Editing a Minibinder Against a Bacterial Phage-Related Protein

The target is a phage-related protein from bacteria, or possibly one domain of it.

Target sequence: MKWSITFYNVNVQQEIRSWPVGIHADFLRLVQLLEEFGMDLRMPHSRAMGKGLFELRCKGSEGIGRAFYCTVKGQNIVILHSFIKKTQETPAKELRTAQKRLKEVKNG

The binder is a helical miniprotein of 77 residues.

Starting sequence: QKLVSLTVLLRIMRRALRRMRRQGRRFSEEELRRAAEELVRELERELRRRGLPNANNIELARVVAAVFAEILRQEQQ

Co-folded model of the target and the binder:
């Protein structure tokens, strides 16, 4: 069975649209794996962040991108937040944004 | 504005990738550009069929088509 993948809102879609083409190509490759495997997708492709939050780990020649996602009812995955990684550490604000949106999506 | 499911666009892109890969050869930059243009038209038709031809979805479709060409280009390197 396959998972359906959607964006949390237009801003998330716009952010990912702005990604350099190599990083975006890796994002689409990883989304195809996510579509097939869902919750079974593991490192190095995805990292569990706790409390139902997951992180797609995208990379290309231009750098590194991260896309946070969660599952919702009916085998649906929502891309909650994304960013281009500029340092080795994920900025705390990016994680906080994803966690806030996770709560909104799970409670709605 | 209604956002298209990424799954819809990816299904169409995968079909296009399989079509190109079955030819079993390398493609010139011109051939990749033409294939991406054809994919844009296919994606836009699907957006119209679903009642989703808004600017955000169309721009995503164009990025998906550009990425399609990049995937094939990278595979040939």
């Amino acid at each position: 069975m396959k998972w359906s993948i959607t964006f949390y809102n237009v801003n998330v879609q716009q952010e990912i649209r702005s990604w350099p083409v190599g990083i975006h190509a890796d994002f689409l490759r990883l989304v195809q794996l996510l579509e097939e495997f869902g919750m079974d997708l593991r490192m190095p492709h995805s990292r569990a962040m706790g409390k139902g939050l997951f992180e797609l780990r995208c990379k290309g020649s231009e750098g590194i991108g991260r896309a946070f996602y969660c599952t919702v009812k009916g085998q649906n995955i929502v891309i909650l937040h994304s960013f281009i990684k500029k340092t080795q550490e994920t900025p705390a604000k990016e994680l906080r944004t994803a966690q806030k949106r996770l709560k909104e999506v799970k409670n709605g | 504005q209604k956002l298209v499911s990424l799954t819809v666009l990816l299904r169409i892109m995968r079909r296009a990738l399989r079509r190109m890969r079955r030819q079993g050869r390398r493609f010139s930059e011109e051939e990749l550009r033409r294939a991406a243009e054809e994919l844009v038209r296919e994606l836009e038709r699907e957006l119209r069929r679903r009642g989703l031809p808004n600017a955000n979805n169309i721009e995503l479709a164009r990025v998906v088509a550009a990425v399609f060409a990049e995937i094939l280009r990278q595979e040939q390197q």

The target's site combines a strand bearing Ile5 and Phe7 with two helical stretches. One presents Val10, Gln13, Gln14 and Arg17, and the other runs from Val21 through His24, Leu28 and Val31 to Glu35. The binder meets this surface with its opening loop and its first and third helices.

Every structure described here, like every gain, loss or lack of change, is a computational estimate rather than a measurement. All edits are made in the binder, each time to the best design so far, called the parent sequence.

1. With glutamine in place of Leu3, the binder is predicted to bind far less avidly. Leu3, in the opening loop, rests against target Asn9 and Val10, while the variant has no reliable placement. A polar amide probably suits the valine's hydrocarbon surface poorly. The parent sequence stands.

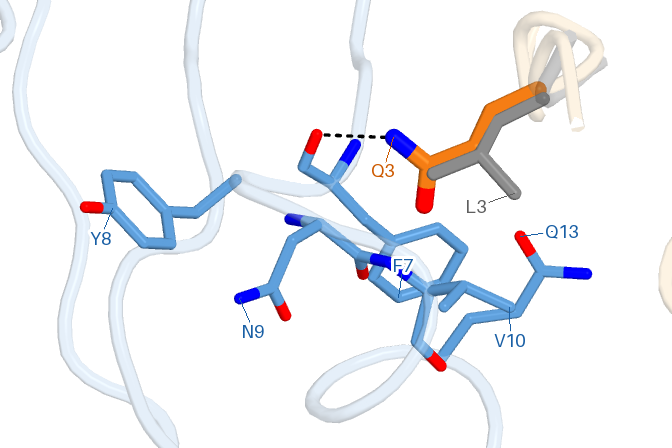
Glutamine (new, orange) in place of Leu3 (old, gray), with target Phe7, Asn9 and Val10 (blue). Here and below, any dashes link polar atoms that lie close in one sampled model; a bond that most other predictions lack is treated as absent in the text.

2. Our calculations indicate that methionine in place of Asn56, with glutamine in place of Glu59, strongly disfavors complex formation. In the third helix, Asn56 hydrogen-bonds to target Gln14 and Arg17, and Glu59 lies against that arginine. Losing these polar partners could be costly, but the variant's position is uncertain and the two effects cannot be separated. Neither edit is kept.

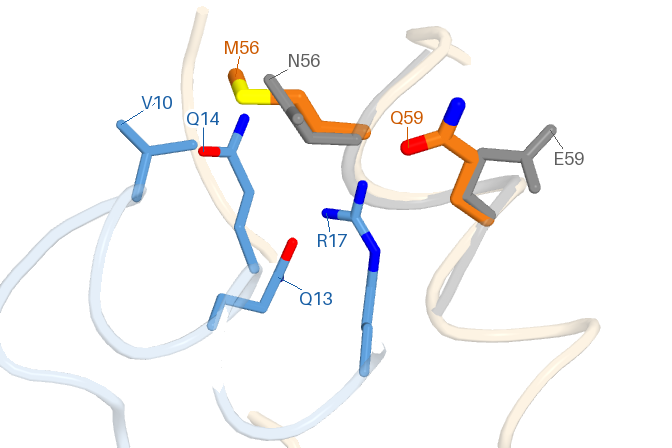
Methionine in place of Asn56 and glutamine in place of Glu59, overlaid on the parent's pose, with target Gln14 and Arg17.

3. With valine in place of Glu70, interaction is expected to be strongly disfavored. This third-helix glutamate leans on target Val21, which the shorter valine hardly reaches, and binder Met13 also loses target Leu28. Lost reach and valine's weak helix preference may both contribute. Glu70 stays.

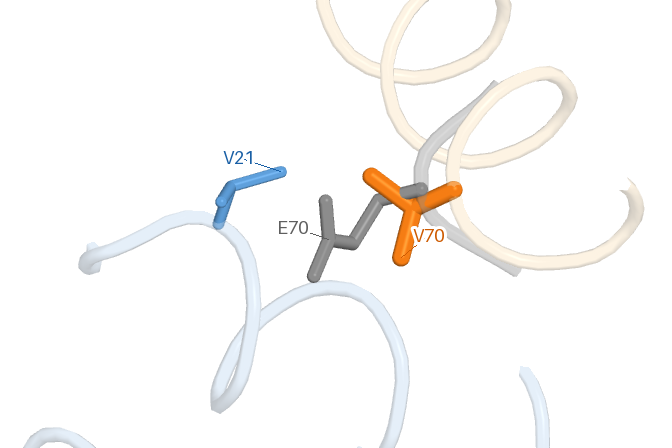
Valine in place of Glu70, with target Val21.

4. If we introduce methionine in place of Leu3 and lysine in place of Leu6, we predict much looser binding. Leu6, in the first helix, pairs its backbone with target Ile5 and nestles among target Ile5, Phe7, Phe27 and Val31. No dependable complex emerges. Burying a charge there is a likely penalty, although the loop edit may share the blame. Both are discarded.

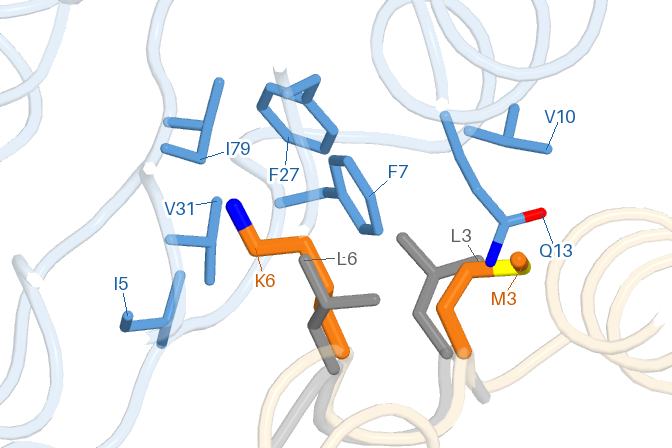
Lysine in place of Leu6 and methionine in place of Leu3, overlaid on the parent's pose, with target Ile5, Phe7, Val10 and Phe27.

5. With arginine in place of Leu6 and glutamine in place of Met13, predicted binding is far weaker, and the binder's placement is unresolved. The same hydrophobic patch again faces a charge, while Met13, which covered target Leu28, becomes polar. Either mismatch could matter, and neither edit survives.

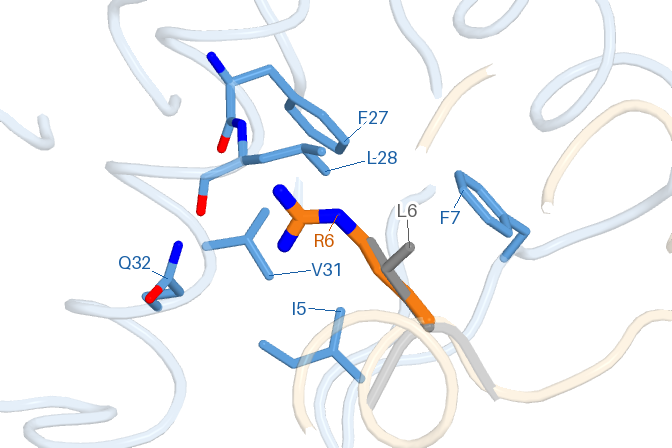
Arginine in place of Leu6, overlaid on the parent's pose, with target Ile5, Phe7, Phe27 and Val31.

6. Our calculations indicate that lysine in place of Arg14, with alanine in place of Val63, favors complex formation. In the first helix, lysine stays against target Gln32 and near the like-charged target Lys2, but here lacks arginine's salt bridge to target Glu35. In the third, alanine retains target Arg17 and gives up His24. Binder Asn56 trades its hydrogen bond to target Arg17 for a backbone one with Gln13. These contacts do not readily explain the gain, and neither edit can claim it alone. Both enter the parent sequence.

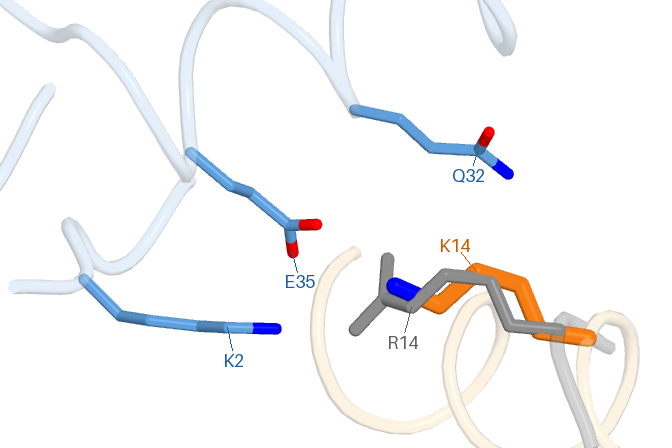
Lysine in place of Arg14, with target Lys2, Gln32 and Glu35.

7. With lysine in place of Leu3 and aspartate in place of Leu60, modelled interaction is heavily disfavored. Leu3 now touches target Phe7, Asn9 and Val10, and Leu60, in the third helix, lies along target Gln13 and Arg17. Aspartate might seem a partner for that arginine, but no trustworthy complex results, perhaps because two nonpolar contacts are sacrificed. Both leucines remain.

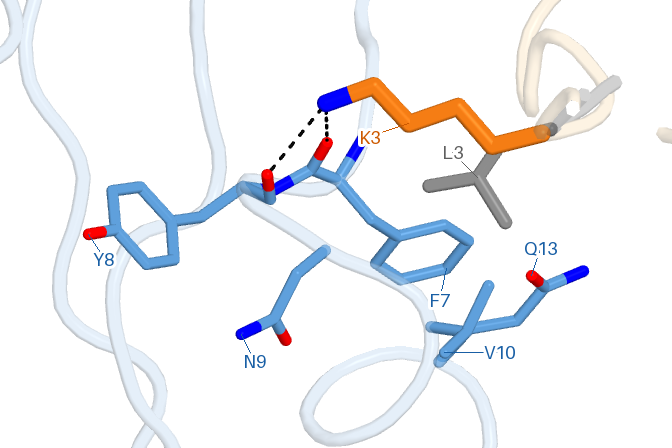
Lysine in place of Leu3, with target Phe7, Asn9 and Val10.

8. If we introduce methionine in place of Asn56 by itself, we expect much looser binding. Methionine preserves the contact with target Val10 and the backbone hydrogen bond with Gln13, but loses the bond to target Gln14. A new salt bridge from binder Glu59 to target Arg17 does not compensate. The asparagine's amide therefore appears important, and it is retained.

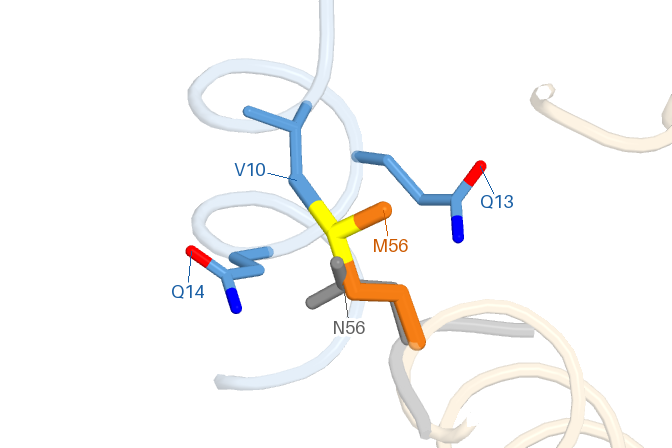
Methionine in place of Asn56, with target Val10, Gln13 and Gln14.

9. With isoleucine in place of Thr7 and glutamine in place of Glu59, the binder is computed to bind far less avidly. Thr7, in the first helix, hydrogen-bonds to target Glu35 and the backbone of target Ile5. Isoleucine has no hydroxyl for this job, and glutamine removes a negative charge beside target Arg17. Lacking a credible structure, we can only suspect these causes. Both edits are dropped.

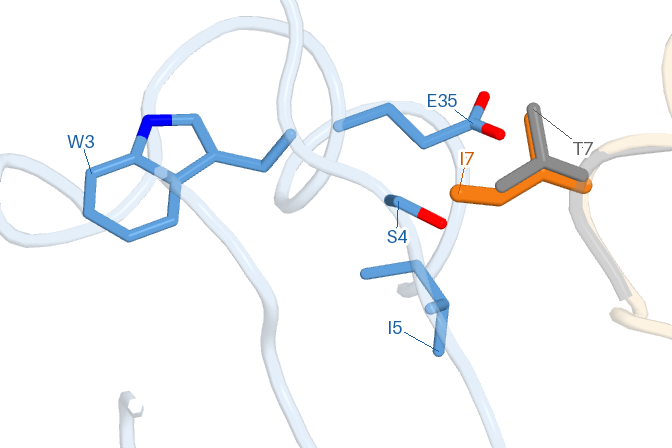
Isoleucine in place of Thr7, overlaid on the parent's pose, with target Ile5 and Glu35.

10. Our calculations indicate that histidine in place of Leu3 strongly disfavors complex formation, leaving no well-defined arrangement. A rigid, polar ring presumably cannot reproduce leucine's fit against target Phe7, Asn9 and Val10. The parent sequence is unchanged.

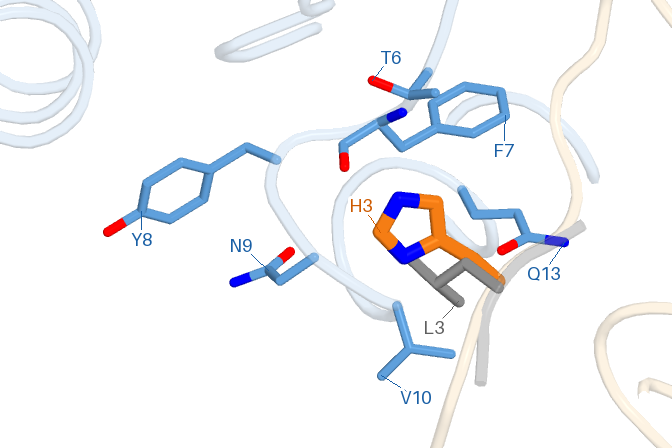
Histidine in place of Leu3, with target Phe7, Asn9 and Val10.

11. With leucine in place of Met13, interaction is predicted to be favored. Methionine sat against target Leu28, whereas leucine only grazes target Leu28 and Gln32, so direct contact does not explain the improvement. Leucine may instead steady the first helix. The edit is carried forward.

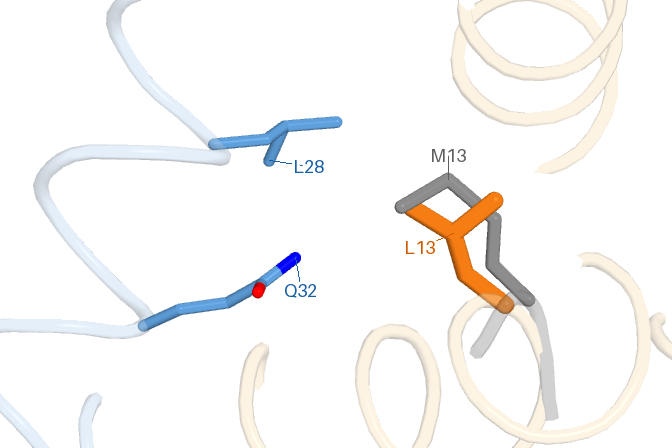
Leucine in place of Met13, with target Leu28 and Gln32.

12. If we introduce phenylalanine in place of Leu3, we predict much looser binding. The ring keeps leucine's partners and adds target Gln13, but binder Ser5 and Thr7 lose their hydrogen bonds to the backbone of target Ile5. Its bulk may displace the loop from the strand, suggesting that this position needs a particular shape as well as hydrophobicity. Leu3 stays.

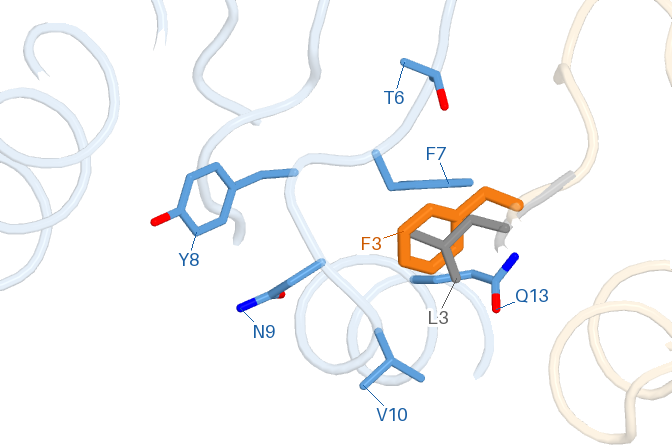
Phenylalanine in place of Leu3, with target Phe7, Asn9, Val10 and Gln13.

13. With aspartate in place of Leu10, the binder is expected to bind far less avidly. This first-helix leucine covers target Leu28, Val31 and Gln32. Aspartate forfeits those contacts and brings a negative charge near target Glu35, probably adding repulsion to lost burial. The edit is rejected.

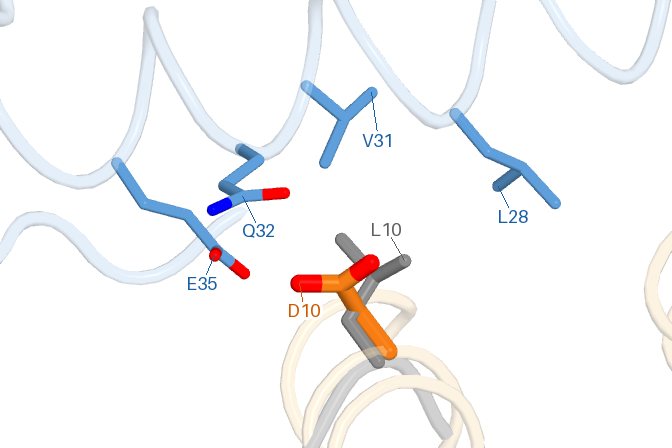
Aspartate in place of Leu10, with target Leu28, Val31, Gln32 and Glu35.

14. Our calculations indicate that serine in place of Thr7 is roughly neutral toward complex formation. Serine keeps the hydrogen bond to target Glu35, though here not the one to the Ile5 backbone. Binder Lys14 loses a salt bridge it had acquired with target Glu35, and binder Asn57 its bond to target Gln13. The retained hydroxyl may be enough to hold binding level. The parent sequence keeps threonine.

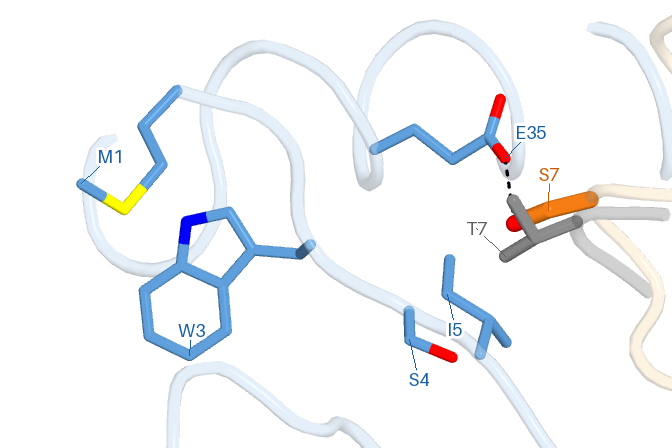
Serine in place of Thr7, with target Ile5 and Glu35.

15. With phenylalanine in place of Ser5 and glutamine in place of Val67, modelled interaction is strongly disfavored. The loop serine bonded to the backbone of target Ile5, whereas phenylalanine finds no lasting partner. In the third helix, Val67 touched target His24, Ala25 and Leu28; glutamine keeps Ala25 and hydrogen-bonds to target Arg29. The binder shifts, and its Leu6 loses backbone pairing with the strand, a plausible source of the decline. Neither edit is kept.

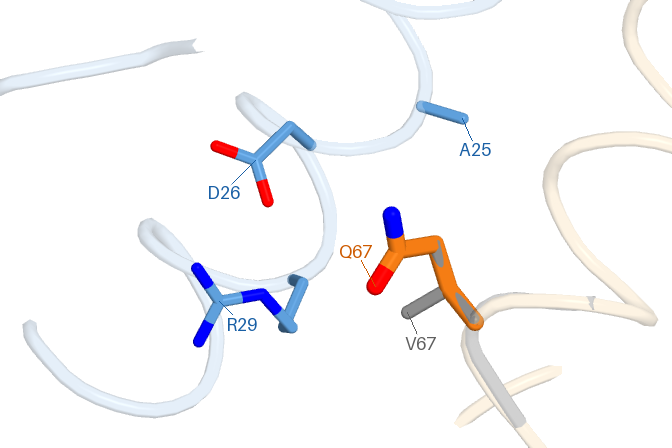
Glutamine in place of Val67, with the old binder overlaid on the new pose, near target Ala25 and Arg29.

16. If we introduce isoleucine in place of Val4 and lysine in place of Ala66, we predict looser binding. Val4, in the loop, only brushes target Gln13, as Ala66, in the third helix, does target Val21. The variant sits differently, with isoleucine skimming target Arg17 and lysine making no consistent contact. Such marginal contacts do not explain the rearrangement. The parent sequence stands.

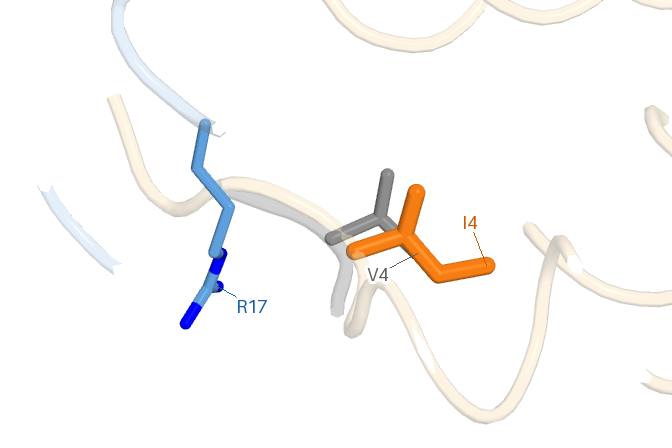
Isoleucine in place of Val4, with the old binder overlaid on the new pose, near target Arg17.

17. With glutamate in place of Ala63, predicted binding is far weaker. Alanine fits against target Arg17, and although glutamate offers the complementary charge, the variant cannot be placed with confidence. A space that accepts valine or alanine may be too confined for a longer, charged side chain. Ala63 remains.

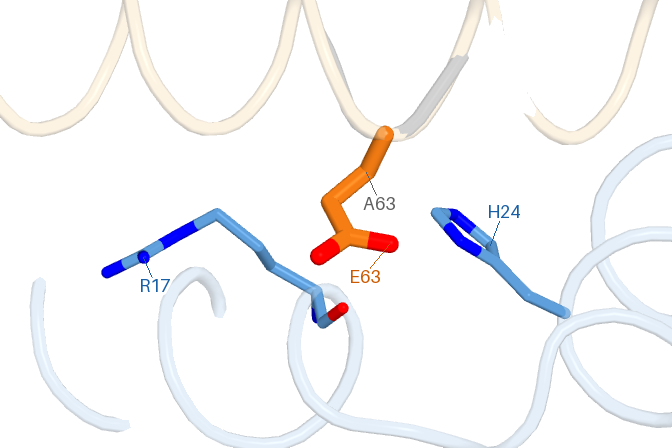
Glutamate in place of Ala63, overlaid on the parent's pose, with target Arg17 and His24.

18. Our calculations indicate that serine in place of Thr7, with methionine in place of Leu43, favors complex formation. Serine now keeps both of threonine's hydrogen bonds, while binder Ser5 gains one to target Ser4 and binder Asn56 regains one to target Arg17. Position 43, in the second helix, has no sustained target contact before or after. Since serine alone is neutral in the same parent sequence, methionine appears to make the difference, possibly through internal packing and possibly only alongside serine. Both edits are adopted.

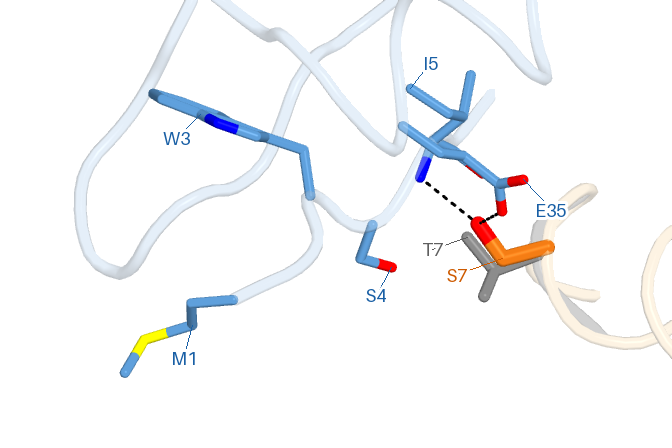
Serine in place of Thr7, with target Ser4, Ile5 and Glu35.

19. With glycine in place of Val67, interaction is predicted to be favored. Valine's contacts with target His24, Ala25 and Leu28 fade to light touches, and binder Leu6 and Leu10 lose target Leu28. In exchange, binder Leu13, Leu60 and Glu70 settle against target Leu28, Phe7 and Ala25, respectively. Glycine usually destabilizes a helix, but removing a side chain may let its neighbors seat more closely. The edit is kept.

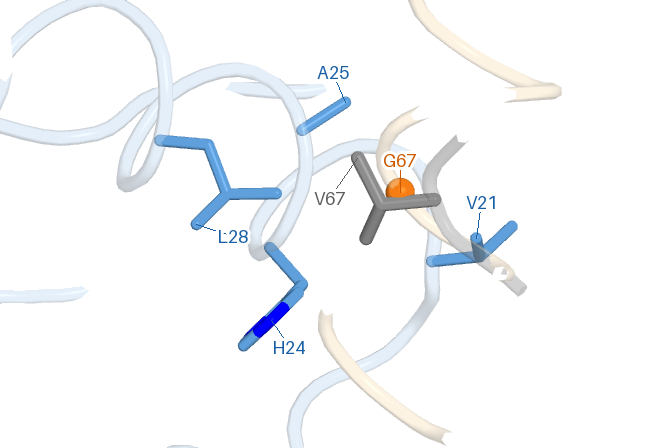
Glycine in place of Val67, with target Val21, His24, Ala25 and Leu28.

Design 19 is the best overall, with a confidently modelled interface and far better predicted binding than the start. It differs from the starting binder by Ser7, Leu13, Lys14, Met43, Ala63 and Gly67.

Final sequence: QKLVSLSVLLRILKRALRRMRRQGRRFSEEELRRAAEELVREMERELRRRGLPNANNIELARAVAAGFAEILRQEQQ

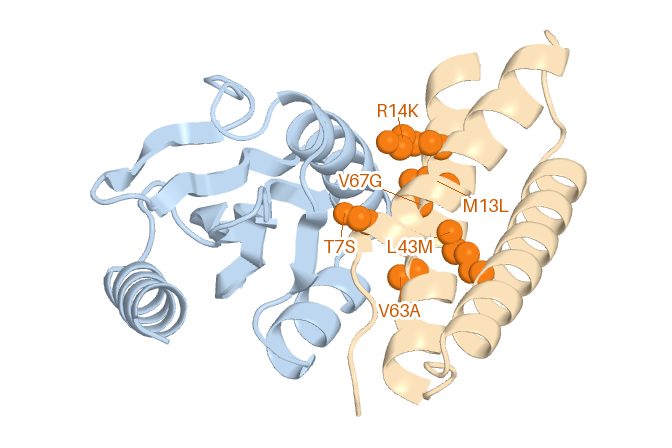
The final complex, with the target pale blue, the binder pale orange and side chains that differ from the start as orange spheres.

What, then, does this target want? Along its strand, the predictions favor a binder whose Ser5, Leu6 backbone and small hydroxyl residue at position 7 all hydrogen-bond to target Ile5, with position 7 also reaching target Glu35. Around these bonds they favor leucines: Leu3 against target Asn9 and Val10, Leu6 in the patch containing target Phe7 and Phe27, Leu10 on target Val31, and Leu60 along target Phe7, Gln13 and Arg17. The evidence is most direct for Leu3 and Leu10, which are tested singly.

On the binder's third helix, the predictions favor an amide at 56 for target Gln14 and Arg17, glutamate's reach at 70 for target Val21, and small residues at 67 and, less certainly, 63. Leucine at 13 and methionine at 43 seem to help indirectly. The predictions argue against charges at positions 3, 6, 10, 60 and 63, against polar or aromatic side chains at position 3, and against edits that pull the opening loop away from the target's strand.